# Designing a minibinder for a bacterial thioesterase

A strand at a protein's edge poses a chemical problem: its exposed backbone accepts a partner only in the right alignment, while the neighbouring side chains mix charge with hydrophobic surface. Here an 89-residue minibinder meets such a site on a thioesterase from a Planctomycetota bacterium.

Target sequence: MPAQTHRIRVRYAETDQMGVAHHAAFVTWLEEARIAWMRSNGLSYRDIEASGTMMPVVDVHVIYKRPAKFDDVLEFVTTAKASGPSRVVFATTISRGGDQLAVAEVTIAAVDAAGKPIRIPAEILPLFTA

Starting binder: MRLIVEFPNTTEPDALAEIARQLAEVRADFEAPFTIERVERDGNTVRARISAPLPPDASPETRREHASERDELRRVVLEAGGIFSVRSS

The predicted pose of the binder on its target:
Amino acid sequence: MPAQTHRIRVRYAETDQMGVAHHAAFVTWLEEARIAWMRSNGLSYRDIEASGTMMPVVDVHVIYKRPAKFDDVLEFVTTAKASGPSRVVFATTISRGGDQLAVAEVTIAAVDAAGKPIRIPAEILPLFTA
Amino acid sequence: MRLIVEFPNTTEPDALAEIARQLAEVRADFEAPFTIERVERDGNTVRARISAPLPPDASPETRREHASERDELRRVVLEAGGIFSVRSS
Repeated sequence: MPAQTHRIRVRYAETDQMGVAHHAAFVTWLEEARIAWMRSNGLSYRDIEASGTMMPVVDVHVIYKRPAKFDDVLEFVTTAKASGPSRVVFATTISRGGDQLAVAEVTIAAVDAAGKPIRIPAEILPLFTA
Repeated sequence: MRLIVEFPNTTEPDALAEIARQLAEVRADFEAPFTIERVERDGNTVRARISAPLPPDASPETRREHASERDELRRVVLEAGGIFSVRSS
């Protein structure tokens, strides 16, 4: 599926005294970017969960190269690809005006209500196999 | 939680000595749970794997302190021209 661009502006609440965004703020922003990617492809967590499939985050890996500062506008460019039968990796590049600040991979896993790994639902699998 | 710090363009052949040099400021301020597990050299790049465990039942205060120390480590690494990585499962 095509990449999705999500933009955010860094707020004071997300920064330290020097105006530098906490590393943990990136994780929240990555969730927002993932949700934006899903909505742009007609997916919602609510609908997936209503069908009996939970898709929790099971791994977050962020590589930080340059700091983000208060009032920066950041671009989150996200793609998604299946990684085996039960997992999806969301890959995001994070930039400011063309300068790469960070790259990340967030992995979600399809599980049942008891937390047992299950296959990605066939209805949504094609979105992750292109 | 695992952290990786990486410093390019190093000249010190002993990777452990290079990591000690680069992280001297942060090591003085580190809380006990952060441990250097592995240090290696790949060409002119030195890389360290740091264990930074955070129990699932940690208090909100403990979580904030842990996050603050990760931010400080990232600051020192990036100011030295390095790369900082965090992996959580």

All structures and binding effects below come from computation, not experiment. The binder's fourth strand pairs with target V60, V62 and Y64, while its third helix lies against target A21 to H23 and Y64 to R66. Substitutions are always in the binder, and the starting design is the initial running best.

## The third helix and the paired strand

Problem: Binder R70 and D71 hydrogen-bond to target H23, D71 also to H22, and binder F84 rests against target Y64. How does the R70W, D71E, F84Y variant compare with the running best?

Solution: It is predicted to bind more weakly. Y84 preserves the Y64 contacts and E71 still reaches both histidines, but W70 finds no lasting partner. Binder R74 also lets go of target A21 and Y64, which may outweigh new packing elsewhere.

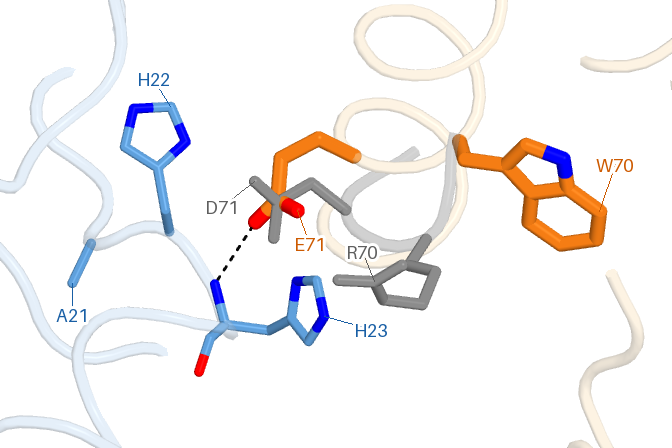
D71E and R70W beside target A21, H22 and H23, with old side chains gray, new ones orange and target residues blue. Throughout, dashed lines are the polar contacts of just the one model drawn; the text counts only contacts that most of the models share.

Problem: Binder R87 lies against target H61 and forms a salt bridge with D59. What happens to affinity with R87G?

Solution: Predicted affinity falls sharply, and the binder has no reliable placement. Glycine removes the charge and packing, and probably makes the strand floppier.

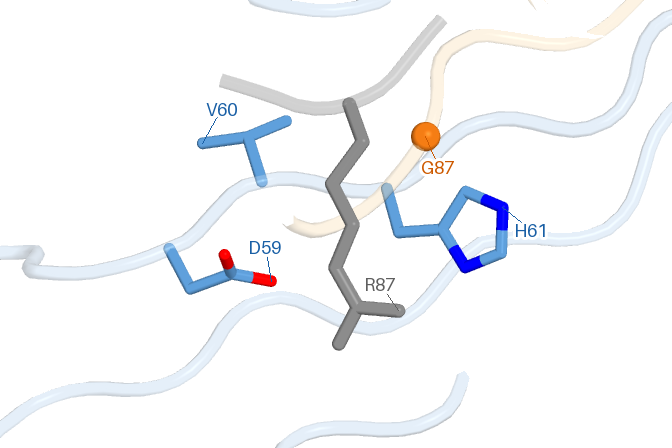
R87G overlaid on the earlier pose, with target D59, V60 and H61.

Problem: Binder R74 touches target H23 and Y64 and hydrogen-bonds to the A21 backbone. Is R74L good or bad for binding?

Solution: Bad, the prediction says. Leucine retains the packing but cannot donate that hydrogen bond, the likely cost. A new salt bridge from binder R75 to target D16 does not compensate.

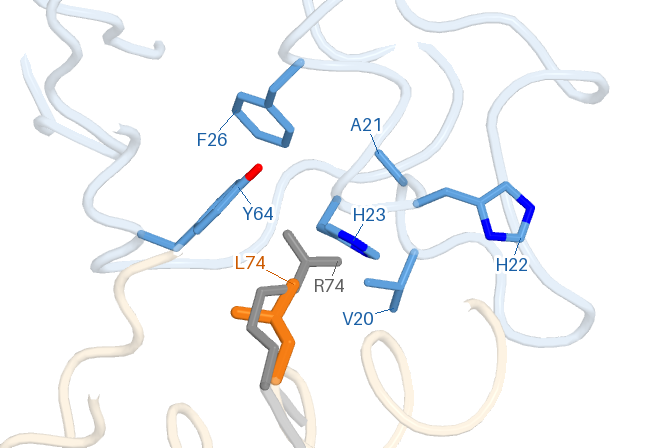
R74L near target A21, H23 and Y64.

Problem: Binder L78 nestles against target K65 and R66. With L78S, is binding tightened or loosened?

Solution: Greatly loosened in the model, with no dependable docking. Small, polar serine presumably cannot cover the hydrocarbon stems of those target side chains.

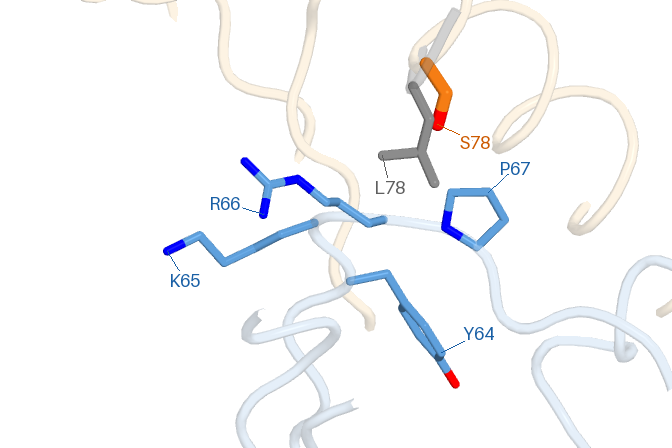
L78S overlaid on the earlier pose, with target Y64 through P67.

Problem: Besides binder L78 against target K65 and R66, G82 grazes target K65 and S88 pairs with the target V60 backbone. Is L78V, G82S, S88A affinity-enhancing, affinity-reducing or neutral?

Solution: Strongly affinity-reducing, as computed, and the arrangement becomes uncertain. Valine's shorter reach may matter, but the substitutions cannot be separated.

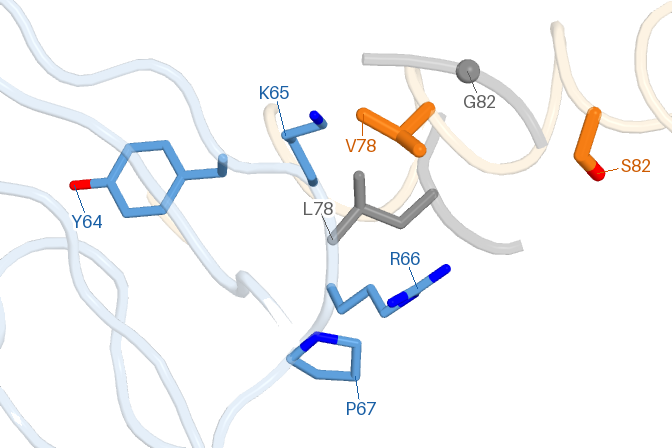
L78V and G82S overlaid on the earlier pose, with target Y64 through P67.

## Along the fourth strand

Problem: Binder F84 and V86 both contact target Y64, and S89 hydrogen-bonds to target D59. How does F84M, V86S, S89K bind relative to the running best?

Solution: Far more weakly, by prediction. The binder sits differently, and none of the new residues keeps a stable contact. Lost packing around target Y64 is a plausible cause.

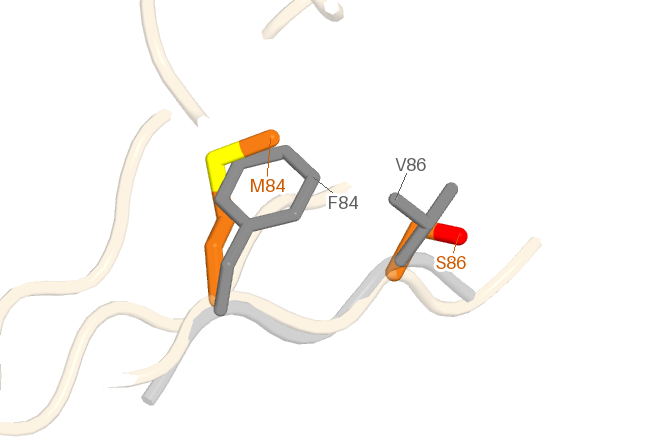
V86S and F84M, with old and new binders superposed.

Problem: Binder F84 meets target Y64 through both backbone and side chain. What does F84L alone do to affinity?

Solution: Modelled affinity drops steeply. The binder shifts and L84 has no consistent partner. Since tyrosine kept these contacts and methionine did not, an aromatic ring appears important.

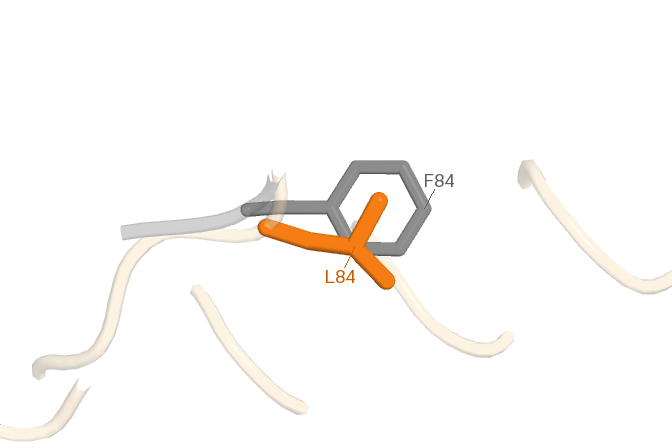
F84L, with old and new binders superposed.

## The scaffold and the strand's surroundings

Problem: Binder V39, in the second strand, makes no lasting target contact. Is V39A good or bad for binding?

Solution: Good, computationally, and it becomes the running best. A39 also stays off the target, but binder R75 now reaches target M18 and V20, and binder L78 reaches target Y64. Binder R70 releases target H23, and D71 loses a hydrogen bond to it. The helix may have settled differently, though the contacts do not explain why.

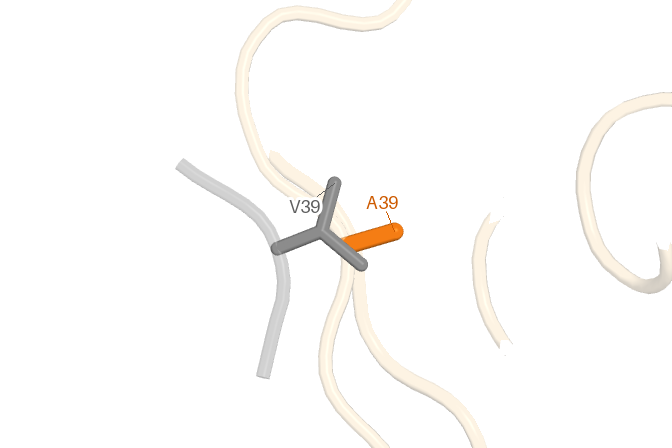
V39A, with no target residue close enough to draw.

Problem: Binder G82 skims target Y64 and K65, V86 touches target H23 and Y64, and S88 pairs with target V60. Does G82L, V86A, S88D tighten or loosen binding?

Solution: The prediction is much looser binding, without a credible placement. Alanine offers less packing, and aspartate might repel target D59, but neither is tested alone.

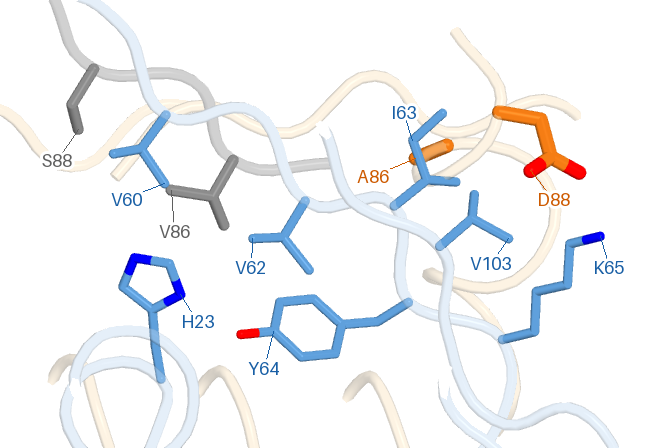
V86A and S88D overlaid on the earlier pose, with target H23, V60, V62 and Y64.

Problem: Binder R74 hydrogen-bonds to the target A21 backbone, S85 brushes target H61 to I63, and S89 bonds to target D59. How should R74H, S85I, S89H be classified?

Solution: As strongly affinity-reducing in the model, with docking unresolved. Histidine may be too short to reach target A21, although the other substitutions could contribute.

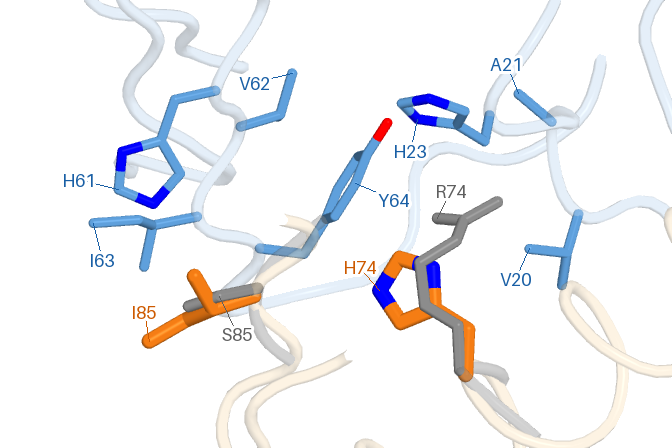
R74H and S85I overlaid on the earlier pose, with target A21, H23, I63 and Y64.

Problem: Binder G82, in the loop before the fourth strand, only grazes target Y64 and K65. How does G82W compare with the running best?

Solution: It is expected to bind far more weakly, and no trustworthy complex emerges. Serine and leucine here also accompanied large losses, suggesting that the loop needs glycine's unusual backbone freedom.

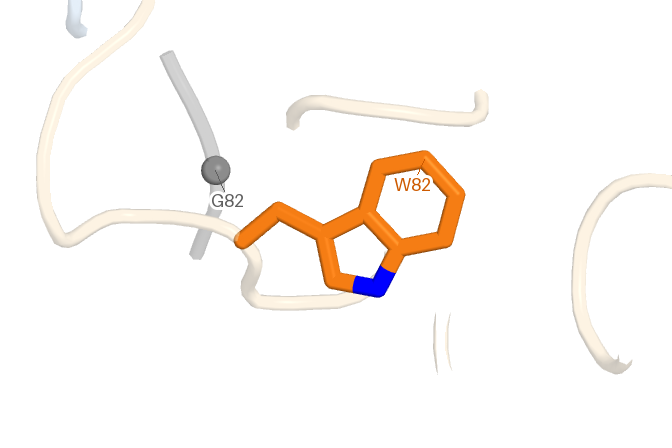
G82W overlaid on the earlier pose.

Problem: Binder D71 bonds to target H22 and the H23 backbone, R87 forms its salt bridge with target D59, and S88 pairs with target V60. What happens to affinity with D71N, R87N, S88R?

Solution: Computed affinity plunges, and the binder's position is uncertain. Both asparagines remove a charge, and the new arginine, probably pointing to the strand's opposite face, may be unable to replace R87.

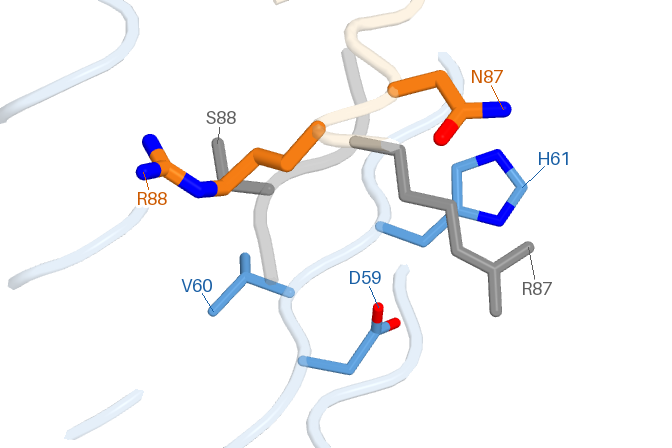
R87N and S88R overlaid on the earlier pose, with target D59, V60 and H61.

Problem: Binder I83 lightly touches target I63 to K65, while R87 and S88 engage target D59 to H61. Is I83R, R87H, S88A good or bad for binding?

Solution: Very bad, as predicted, with no convincing fit. Shorter, mostly uncharged histidine is probably a poor partner for target D59, though it is not the only suspect.

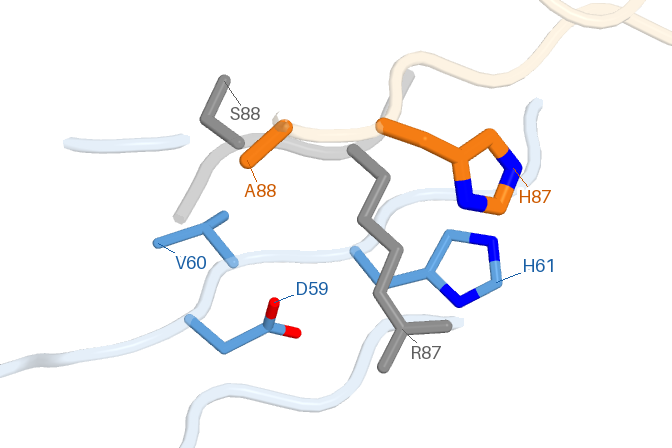
R87H and S88A overlaid on the earlier pose, with target D59, V60 and H61.

## Around target Y64 and the histidines

Problem: Binder L78 now lies against target Y64 through P67, while binder L23 and P33 have no regular target contact. With L23I, P33L, L78F, is binding tightened or loosened?

Solution: Tightened, according to the model, and all three join V39A in the running best. F78 covers the same patch, while binder I23 and L33 remain off the target. Binder R70 and D71 regain their bonds to target H23 as binder R75 leaves target M18 and V20. The larger ring may fill the patch better, but the scaffold substitutions could share the credit.

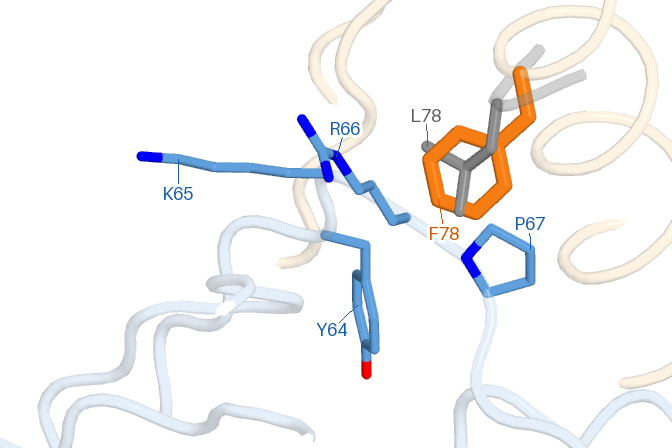
L78F against target Y64 through P67.

Problem: Binder I83 makes only glancing contact with target I63 and Y64. Is I83L affinity-enhancing, affinity-reducing or neutral?

Solution: Strongly affinity-reducing by prediction, leaving no reliable docking. Such light contacts do not explain this. Perhaps isoleucine, branched close to the backbone, holds the strand in shape.

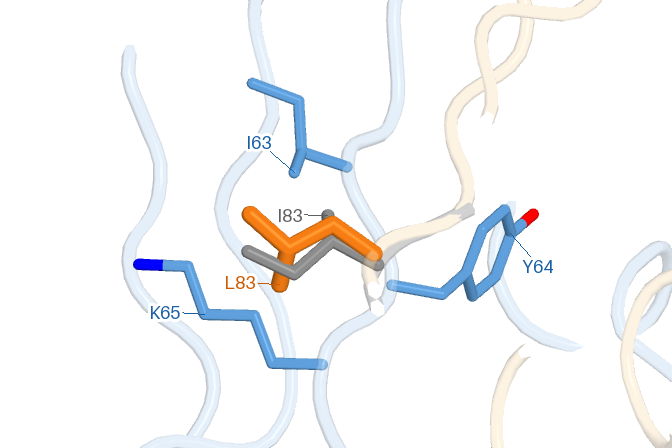
I83L overlaid on the earlier pose, with target I63, Y64 and K65.

Problem: Binder F78, F84 and V86 all press against target Y64. How does F78L, F84L, V86E compare with the running best?

Solution: Its modelled binding is much weaker and its placement doubtful. The aromatic rings go and a charge enters a hydrophobic cluster. Given its earlier effect, F84L alone might suffice.

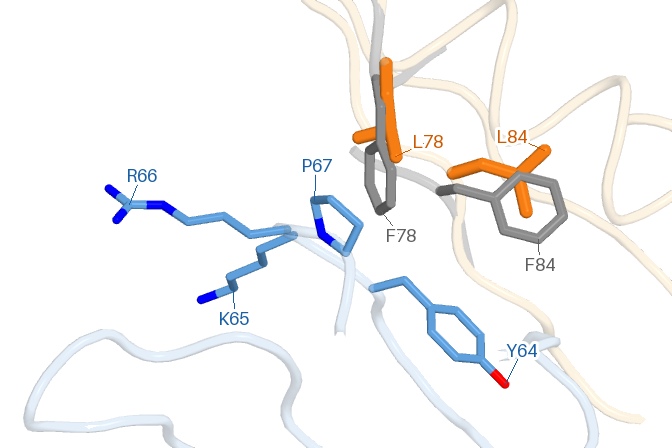
F78L and F84L overlaid on the earlier pose, with target Y64 through P67.

Problem: Binder D71 bonds to target H22 and H23, I83 skims target I63 and Y64, and R87 pairs with target D59. What happens to affinity with D71S, I83L, R87N?

Solution: Predicted affinity falls heavily, with no settled complex. Changes at binder positions 83 and 87 were already costly alone, so little can be concluded about D71S.

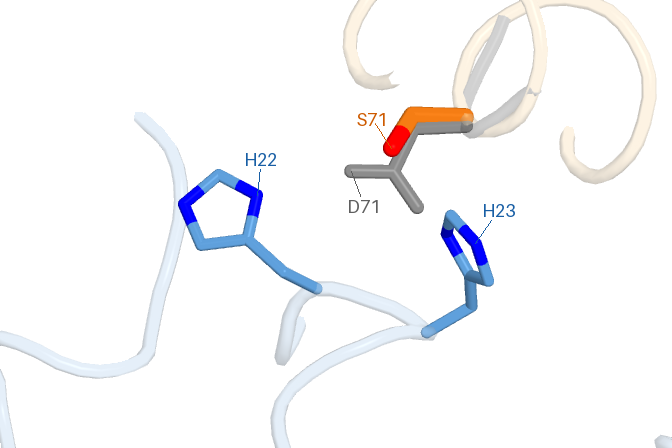
D71S overlaid on the earlier pose, with target H22 and H23.

## What the target wants

The overall best carries L23I, P33L, V39A and L78F. It is predicted to bind far better than the start, through a confidently modelled interface.

Final binder: MRLIVEFPNTTEPDALAEIARQIAEVRADFEALFTIERAERDGNTVRARISAPLPPDASPETRREHASERDELRRVVFEAGGIFSVRSS

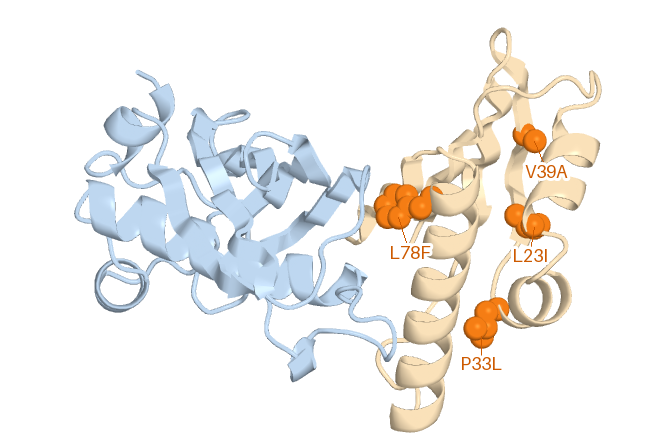
The final complex, with the target pale blue, the binder pale orange and the substituted side chains as orange spheres.

The predictions favor a binder strand whose positions 84, 86 and 88 pair with the backbone of target Y64, V62 and V60. Around target Y64, they favor aromatic F84, hydrophobic V86 and a large hydrophobic residue at binder position 78, phenylalanine in the best design.

The polar anchors to keep are binder R87 for target D59 and binder R74 for the target A21 backbone. Binder D71 at the target histidines and S89 at target D59 also look worth retaining, though neither is tested alone.

The predictions argue against shrinking binder position 78, removing the ring at 84 or replacing either arginine. They also favor leaving binder G82 and I83 alone, however little these touch the target.